A helical minibinder against bacterial inorganic triphosphatase

The starting design is a 66-residue minibinder that lays two helices against a bacterial inorganic triphosphatase. Structures and binding effects alike are computed, so however plausible they look, none has been measured.

Target sequence: MAKEIERKFLVIGDEWRKLAKGTHYRQGYLNSAKERTVRIRTIDDKAFLTIKGITVGVTRMEYEYEIPHADCVAMLENLAEKPIIEKSRYKIKDGDVTWEVDEFFGVNQGLIVAEVELKSEDQAFNKPSWVGEEISSDPRYFNSNLVANPYTTWKK

Starting binder: MTKLEPLKILINILEKIFEDLEKNGDFTEEPREFFEENMQFFEDELEEEEEEEEEEEEEEEEEDDQ

The two are predicted to dock like this:
């Protein structure tokens, strides 16, 4: 069981691209029921299956297990709920924190968000020049909403 | 292409994960129930796919036996 404290931001410009190497993700749900969620994803040439229970307060049971890459691709293509999420993740260290910048593709093409995982809610951290507006509480940017209401369908 | 083969792959993966979690002592009663519900869900899906394939084969055999 793991507890995560994250803050999420929009990204400014392109200076962050040279700070890390992107890792490619494809992910989808085999069962999106809240009580028994099953997610699979590929991360470059590796693949994983995750089972999540219901959320109780701020706690959720989570089991992640490495699975054969070819099996995951077959399940993404043939079993996963559509659309799947495709993105590249860049892990950028800045002082005591690591930023994860996700650049989305496919149905969410054009969306770039940065996340920072904190050890406590009040942990201080610097905001690099490429970190913009905080969107932690904006439900439009939740992964579940990006599946149901993809970024490419948002009005400009 | 059918869902039969991918479902068989998924069931096998889930069985291995279940065995691994039991051996490592990672299961408590509530997480076990959530995991078993997913196993049952996908096993029901597999059975439904197998029944559909068997029905198609039986229909073909009945026509040929005329």

The binder's first helix runs along a largely nonpolar patch formed by a target helix, including Met75 and Leu79, and the neighboring strands. Its second helix crosses the target's strands at Leu30, Val38, Ile51 and Tyr63 and reaches the loop at Gly53 and Ile54. Each variant changes the binder and is compared with the baseline, the best design so far.

Applied to the starting design, Met1→Leu + Leu21→Ile + Glu37→Trp + Phe42→Arg is predicted to disfavor binding strongly. The variant has no reliable placement on the target. Of the replaced residues, only Phe42 makes substantial contact, against the target's Leu30 and Val38. A charged arginine probably suits that nonpolar spot poorly, although the other substitutions may contribute.

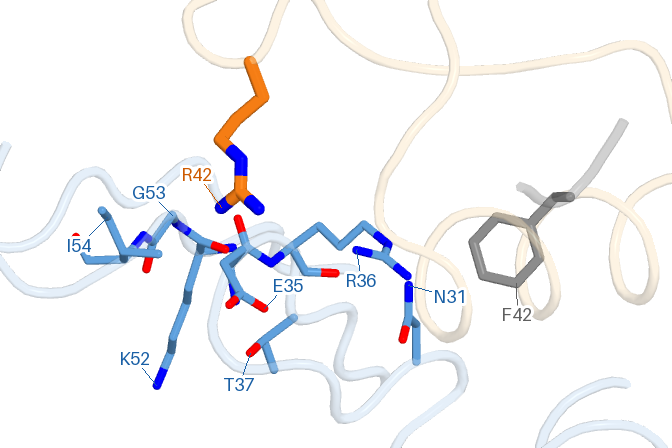
Phe42→Arg overlaid on the baseline pose near target Asn31, Arg36 and Ile54, with the old side chain gray, the new one orange and target residues blue. Each close-up shows one of several predicted models, with close polar atoms joined by dashes; only those that persist from model to model count as bonds in the text.

According to the prediction, Ile9→Glu + Asn38→Trp makes the binder much worse at holding the target. No dependable complex emerges. In the baseline, Ile9 rests against the target's Asp71, which could repel a glutamate. The binder's Asn38 hydrogen-bonds to the target's Asn31 beside Arg36 and Val38, a space that may be too tight for tryptophan.

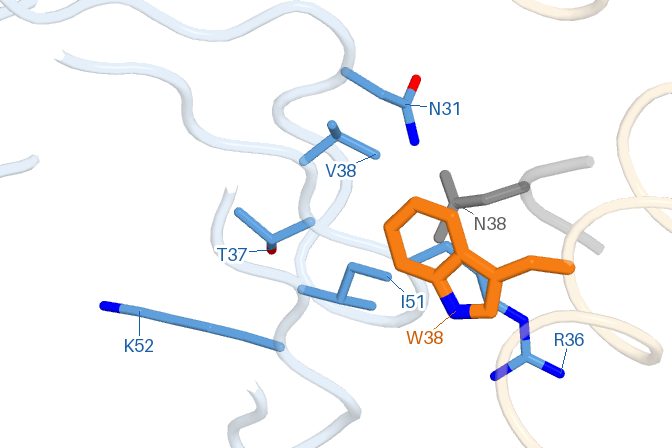
Asn38→Trp with target Asn31, Arg36 and Val38.

The Lys3→Leu + Ile13→Tyr + Leu14→Trp + Asn38→Lys change seems to hurt modelled binding badly. The binder's position becomes uncertain. Ile13 originally meets the target's Ile67 and Asp71, and Leu14 its Leu49, so larger rings could crowd this face. Lysine at 38 would also bring a positive charge near the target's Arg36.

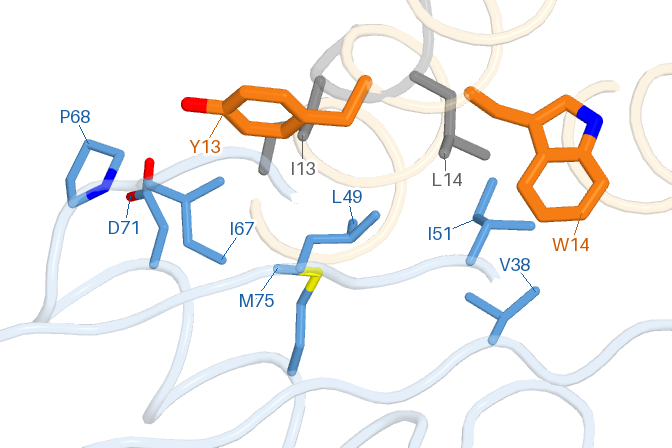
Ile13→Tyr and Leu14→Trp with target Leu49, Ile67 and Asp71.

Computationally, the binder carrying Glu33→Tyr + Phe34→Leu binds more favorably than the baseline. Phe34 lies against the target's Gly53 and Ile54, whereas leucine keeps Gly53 and engages Arg36, Ile51 and Tyr63. The smaller, branched side chain appears to nest better among them. Position 33 has no lasting contact before or after, which points toward leucine without proving it responsible. Both substitutions enter the baseline.

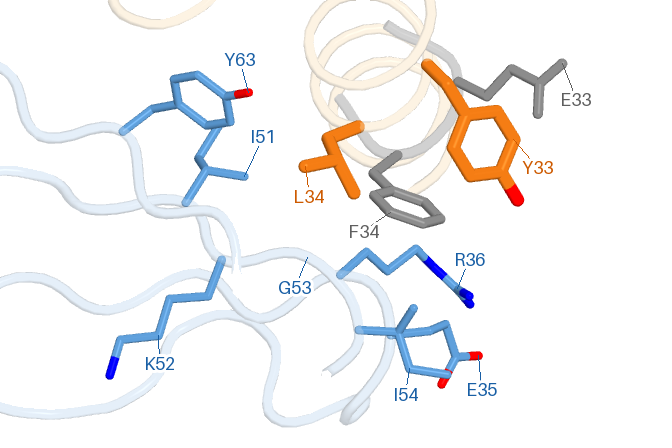
Phe34→Leu and Glu33→Tyr with target Arg36, Ile51, Gly53 and Tyr63.

Under Leu34→Val + Glu37→Ile, predicted binding is far worse. The complex cannot be modelled with confidence. Valine may be too short to span the target's Ile51 and Tyr63 as leucine does, while the binder's Glu37 only grazes the target's Arg36. Both new residues also branch at the beta carbon, which tends to disfavor a helix.

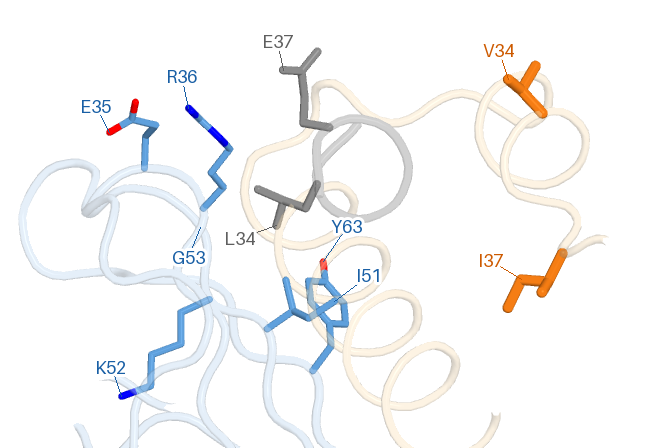
Leu34→Val and Glu37→Ile overlaid on the baseline pose near target Arg36, Ile51 and Tyr63.

The Pro6→Leu + Ile9→Asn + Glu30→Ile + Asn38→Ile change is roughly neutral for predicted binding. Leu6 adds the target's Ala74 to proline's contacts with Asn78 and Leu79, and Ile30 trades the target's Met61 for Ile51 and Tyr63. However, Asn9 hardly reaches the target's Asp71, and Ile38, though it meets Ile51, gives up hydrogen bonds to Asn31 and the Arg36 backbone. Gains and losses may cancel, and the baseline stands.

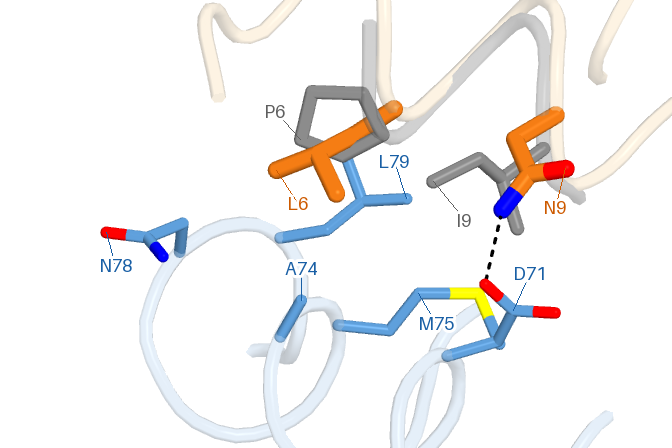
Pro6→Leu and Ile9→Asn with target Asp71, Ala74, Asn78 and Leu79.

Applied to the baseline, Pro6→Leu + Phe42→Val strongly disfavors computed binding. No trustworthy pose results. Since Leu6 is tolerated in the preceding variant, suspicion falls on valine, which probably cannot cover the target's Leu30 as the phenyl ring does.

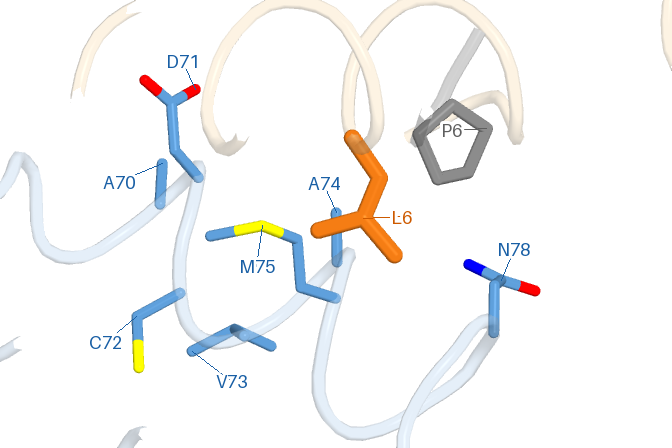
Pro6→Leu overlaid on the baseline pose near target Ala74, Met75 and Asn78.

According to the prediction, Pro6→Gln + Ile17→Val leaves the binder worse at holding the target. Gln6 gains the target's Ala74 and Val17 still touches its Tyr65, but the binder's Phe35 loses that tyrosine. A polar amide beside the target's Leu79, or thinner cover over Tyr65, could account for the decline.

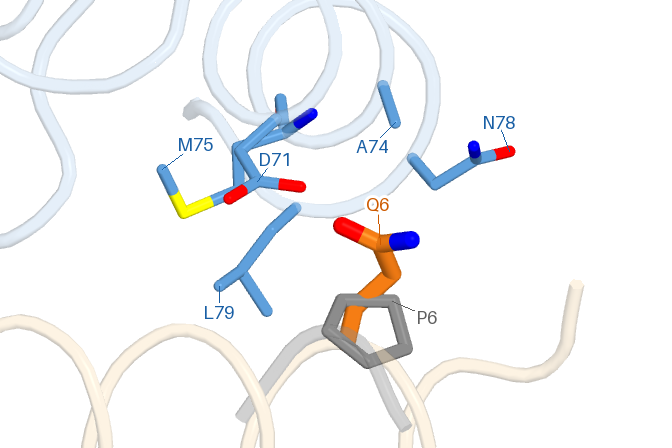
Pro6→Gln with target Ala74, Asn78 and Leu79.

The Pro6→Ile + Glu30→Tyr change seems to help binding in the model. Ile6 keeps the target's Asn78 and Leu79 and adds Ala74 and Met75, the latter missed by both leucine and glutamine. Tyr30 retains glutamate's contact with the target's Met61, lies against Gly53 and hydrogen-bonds to the Ile54 backbone. Better nonpolar fit and the new bond may both matter, and the pair is carried forward.

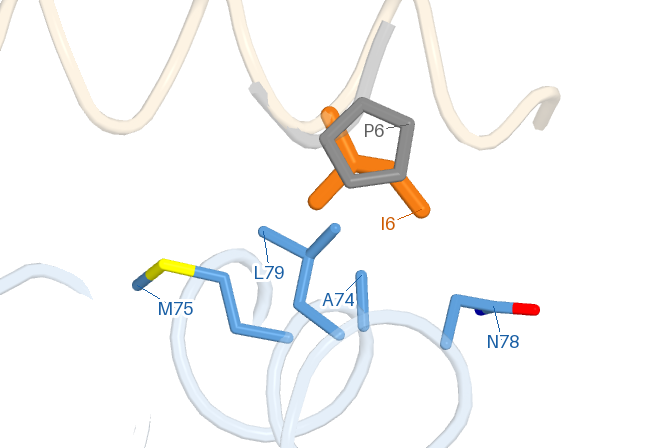
Pro6→Ile with target Ala74, Met75, Asn78 and Leu79.

Computationally, the binder carrying Phe35→Trp + Phe41→Gln binds far less favorably than the baseline. Its placement is unresolved. Phe35 sits against the target's Ile51 and Tyr65, where an indole may be too large, and glutamine removes the ring that Phe41 lays on the target's Asn31. Either could be the cause.

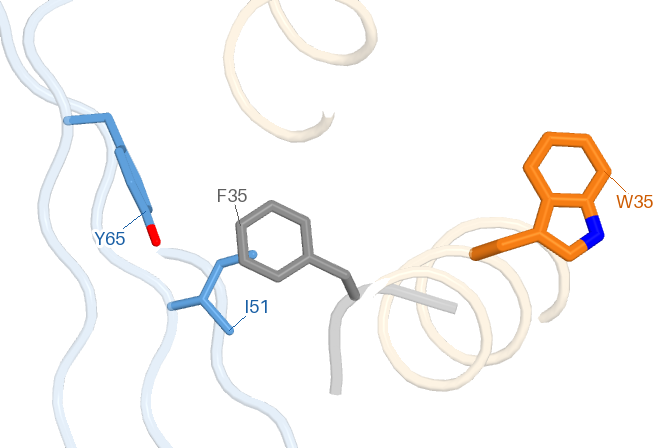
Phe35→Trp overlaid on the baseline pose near target Ile51 and Tyr65.

Under Ile6→Met + Leu10→Gln + Leu14→Lys + Tyr30→Phe, binding is expected to be much worse. The model offers no dependable arrangement. Leu10 covers the target's Leu30, Met75 and Leu79, and Leu14 its Leu49, so burying an amide and a charge there is probably costly. Phenylalanine also lacks the hydroxyl that Tyr30 can offer the target's Ile54 backbone.

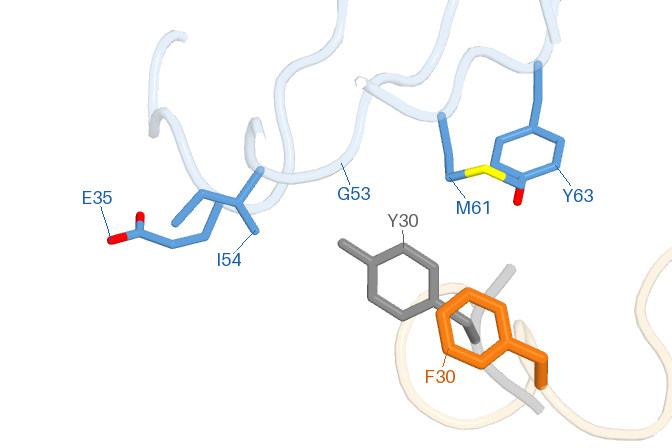
Tyr30→Phe overlaid on the baseline pose near target Gly53, Ile54 and Met61.

The Met1→Leu + Asn38→Gln change hurts predicted binding. Position 1 loses only a glancing contact with the target's Asn78, and Gln38 preserves the hydrogen bonds to the target's Asn31 and Arg36 backbone. Elsewhere, the binder's Tyr30 loses its bond to Ile54, and its Leu21 moves from Tyr65 to Tyr63. The longer amide may keep its own partners by shifting the binder.

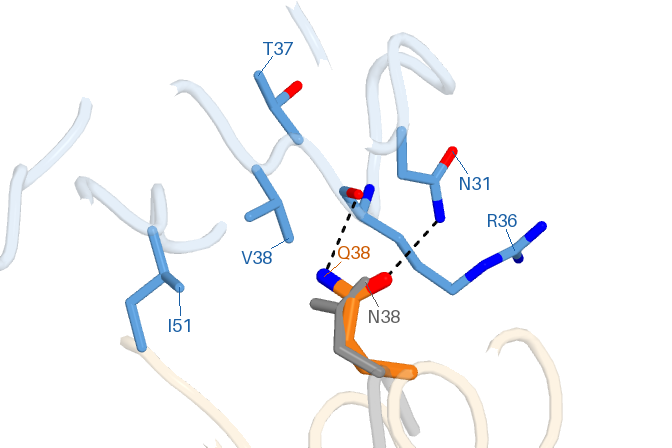
Asn38→Gln with target Asn31, Arg36 and Val38.

Applied to the baseline, Leu7→Tyr + Pro31→Arg + Glu49→Gln + Glu50→Lys is predicted to favor binding. Pro31 touches only the target's Tyr63, while arginine also lies against Tyr65 and hydrogen-bonds to it. Its long chain and flat, charged tip suit aromatic neighbors, and removing proline may steady the helix. Tyr7 keeps leucine's contact with the target's Leu79, and binder positions 49 and 50 stay off the interface. Arg31 is the likeliest contributor, though it is not tested alone, and all four substitutions are retained.

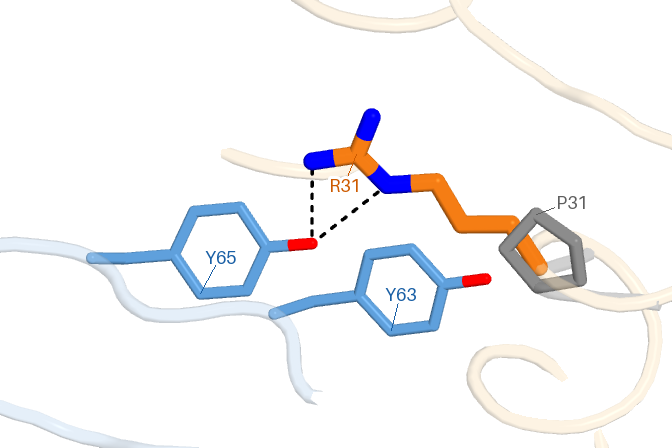
Pro31→Arg with target Tyr63 and Tyr65.

According to the prediction, Lys3→Met + Ile6→Leu + Ile13→Val + Arg31→Gly makes the binder much worse at holding the target. Met3 still meets the target's Leu79, but Leu6 misses Met75, and Val13 leaves Asp71 and merely brushes Ile67. Gly31 loses the target's Tyr65 and scarcely reaches Tyr63. Both helices thus give up contact, and glycine may also loosen the second.

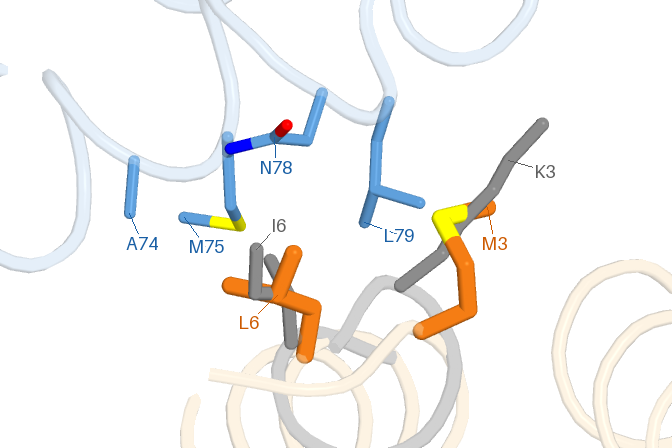
Ile6→Leu and Lys3→Met with target Ala74, Met75, Asn78 and Leu79.

The Lys3→Leu + Ile13→Val change seems to hurt computed binding. Leu3 keeps the target's Leu79, Val13 touches its Ile67 as well as Asp71, and the binder's Leu10 gains Leu79. These contacts do not explain the decline.

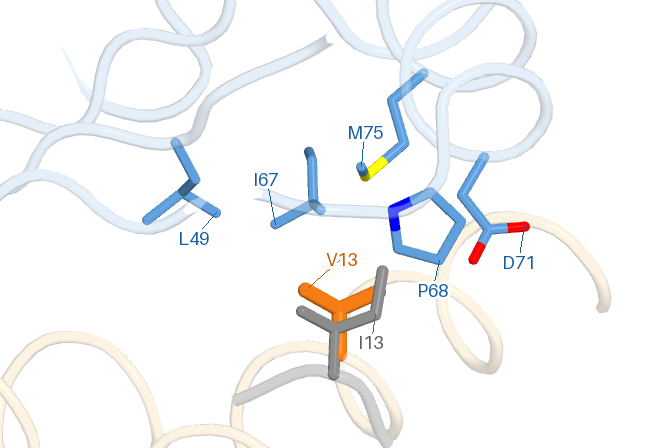
Ile13→Val with target Ile67, Asp71 and Met75.

Computationally, the binder carrying Asp20→Glu + Glu48→Lys binds comparably to the baseline. Neither position holds the target before or after, which fits the outcome, although the binder's Arg31 loses its packing against the target's Tyr65. The pair is not kept.

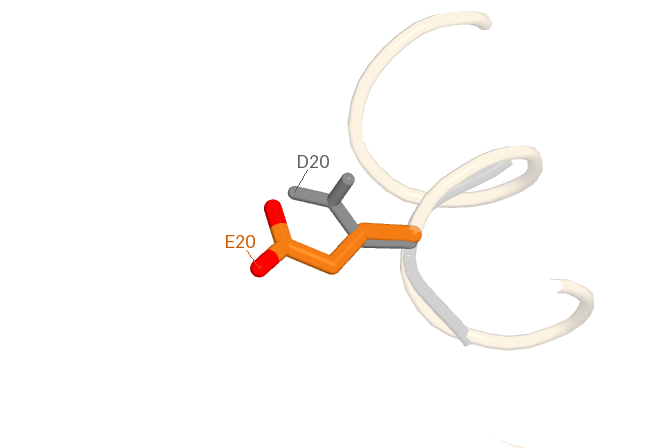
Asp20→Glu, with no target residue near enough to be drawn.

Under Phe35→Ile + Asn38→Ile, modelled binding is worse. Ile35 only skims the target's Ile51 and Tyr65, on which phenylalanine rests. Ile38 meets the target's Val38 and Ile51 but cannot make asparagine's side-chain hydrogen bonds. Because Ile38 appears earlier in a neutral variant, the lost ring may matter more, though compensation there remains possible.

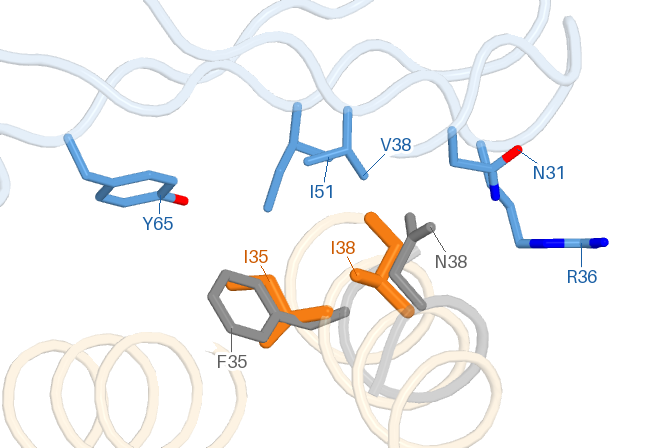
Asn38→Ile and Phe35→Ile with target Asn31, Val38, Ile51 and Tyr65.

The Arg31→Tyr + Phe35→Gly change greatly hurts predicted binding. The binder has no well-defined position. Both original residues contact the target's Tyr65, so the pair disturbs that site from two directions. Glycine leaves nothing to cover the target's Ile51, and a rigid tyrosine may not reproduce arginine's reach.

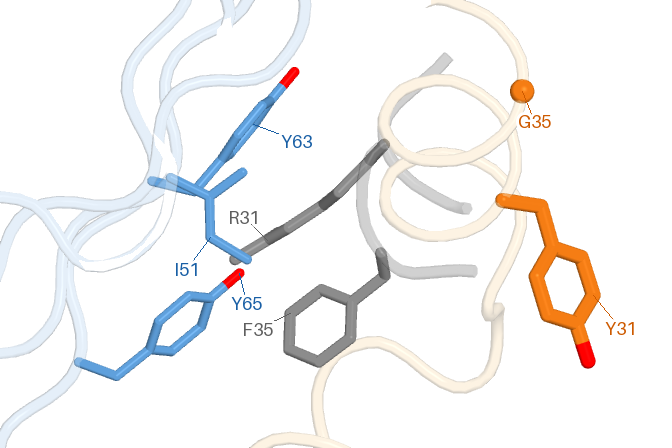
Arg31→Tyr and Phe35→Gly overlaid on the baseline pose near target Ile51, Tyr63 and Tyr65.

Applied to the baseline, Lys3→Glu + Ile6→Pro + Leu21→Ala + Phe42→Tyr is expected to disfavor binding strongly. Glu3 lets go of the target's Leu79, Pro6 of Ala74 and Met75, and Ala21 of Tyr65. Tyr42 gains a hydrogen bond to the target's Leu30 backbone but loses Val38, while the binder's Asn38 loses its bond to Arg36. The new bond and some added packing along the first helix apparently cannot repay these losses.

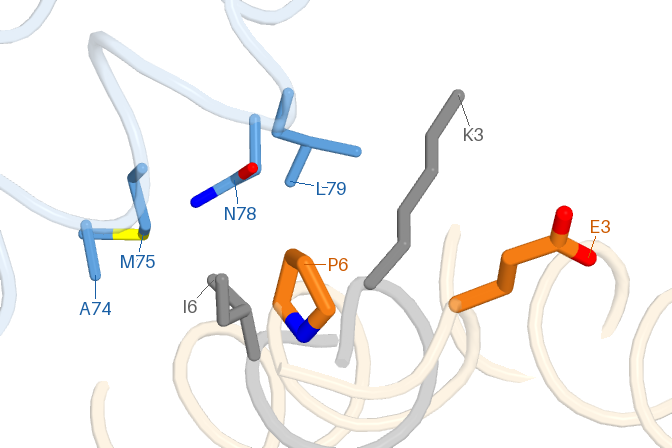
Ile6→Pro and Lys3→Glu with target Ala74, Met75, Asn78 and Leu79.

The best design overall carries Pro6→Ile + Leu7→Tyr + Glu30→Tyr + Pro31→Arg + Glu33→Tyr + Phe34→Leu + Glu49→Gln + Glu50→Lys. It is predicted to bind far better than the starting design, with a confidently modelled interface.

Final binder: MTKLEIYKILINILEKIFEDLEKNGDFTEYRRYLFEENMQFFEDELEEQKEEEEEEEEEEEEEDDQ

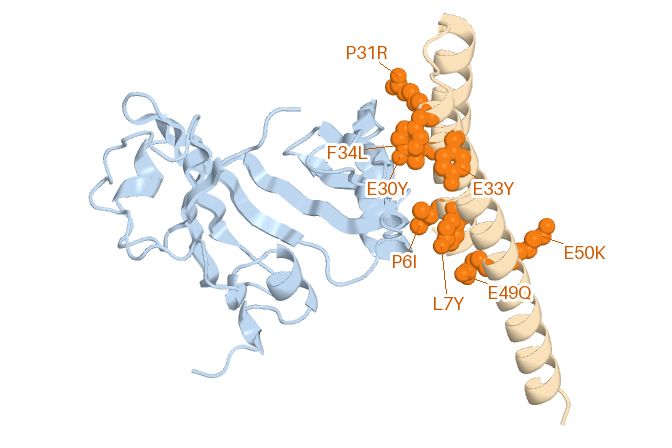
The whole final complex, with the target pale blue, the binder pale orange and side chains that differ from the start as orange spheres.

The predictions favor a binder that covers this target with closely fitted nonpolar side chains and a few well-placed polar groups, although every substitution is judged in combination with others. On the first helix, they favor isoleucine at 6 against the target's Ala74, Met75, Asn78 and Leu79, leucines at 10 and 14 over its Leu30, Met75 and Leu49, isoleucines at 9 and 13 beside its Asp71, and aliphatic residues at 17 and 21 against its Tyr65. On the second, they favor leucine at 34 near the target's Ile51 and Tyr63, and phenylalanines at 35, 41 and 42 against its Ile51 and Tyr65, its Asn31, and its Leu30 and Val38, respectively. The preferred hydrogen-bonding residues are the binder's Tyr30 for the target's Ile54 backbone, Arg31 for its Tyr65, and Asn38 for its Asn31 and Arg36 backbone. The predictions argue against charges on the nonpolar patches, oversized rings at binder positions 13, 14, 35 and 38, and small side chains at 31, 34, 35 and 42.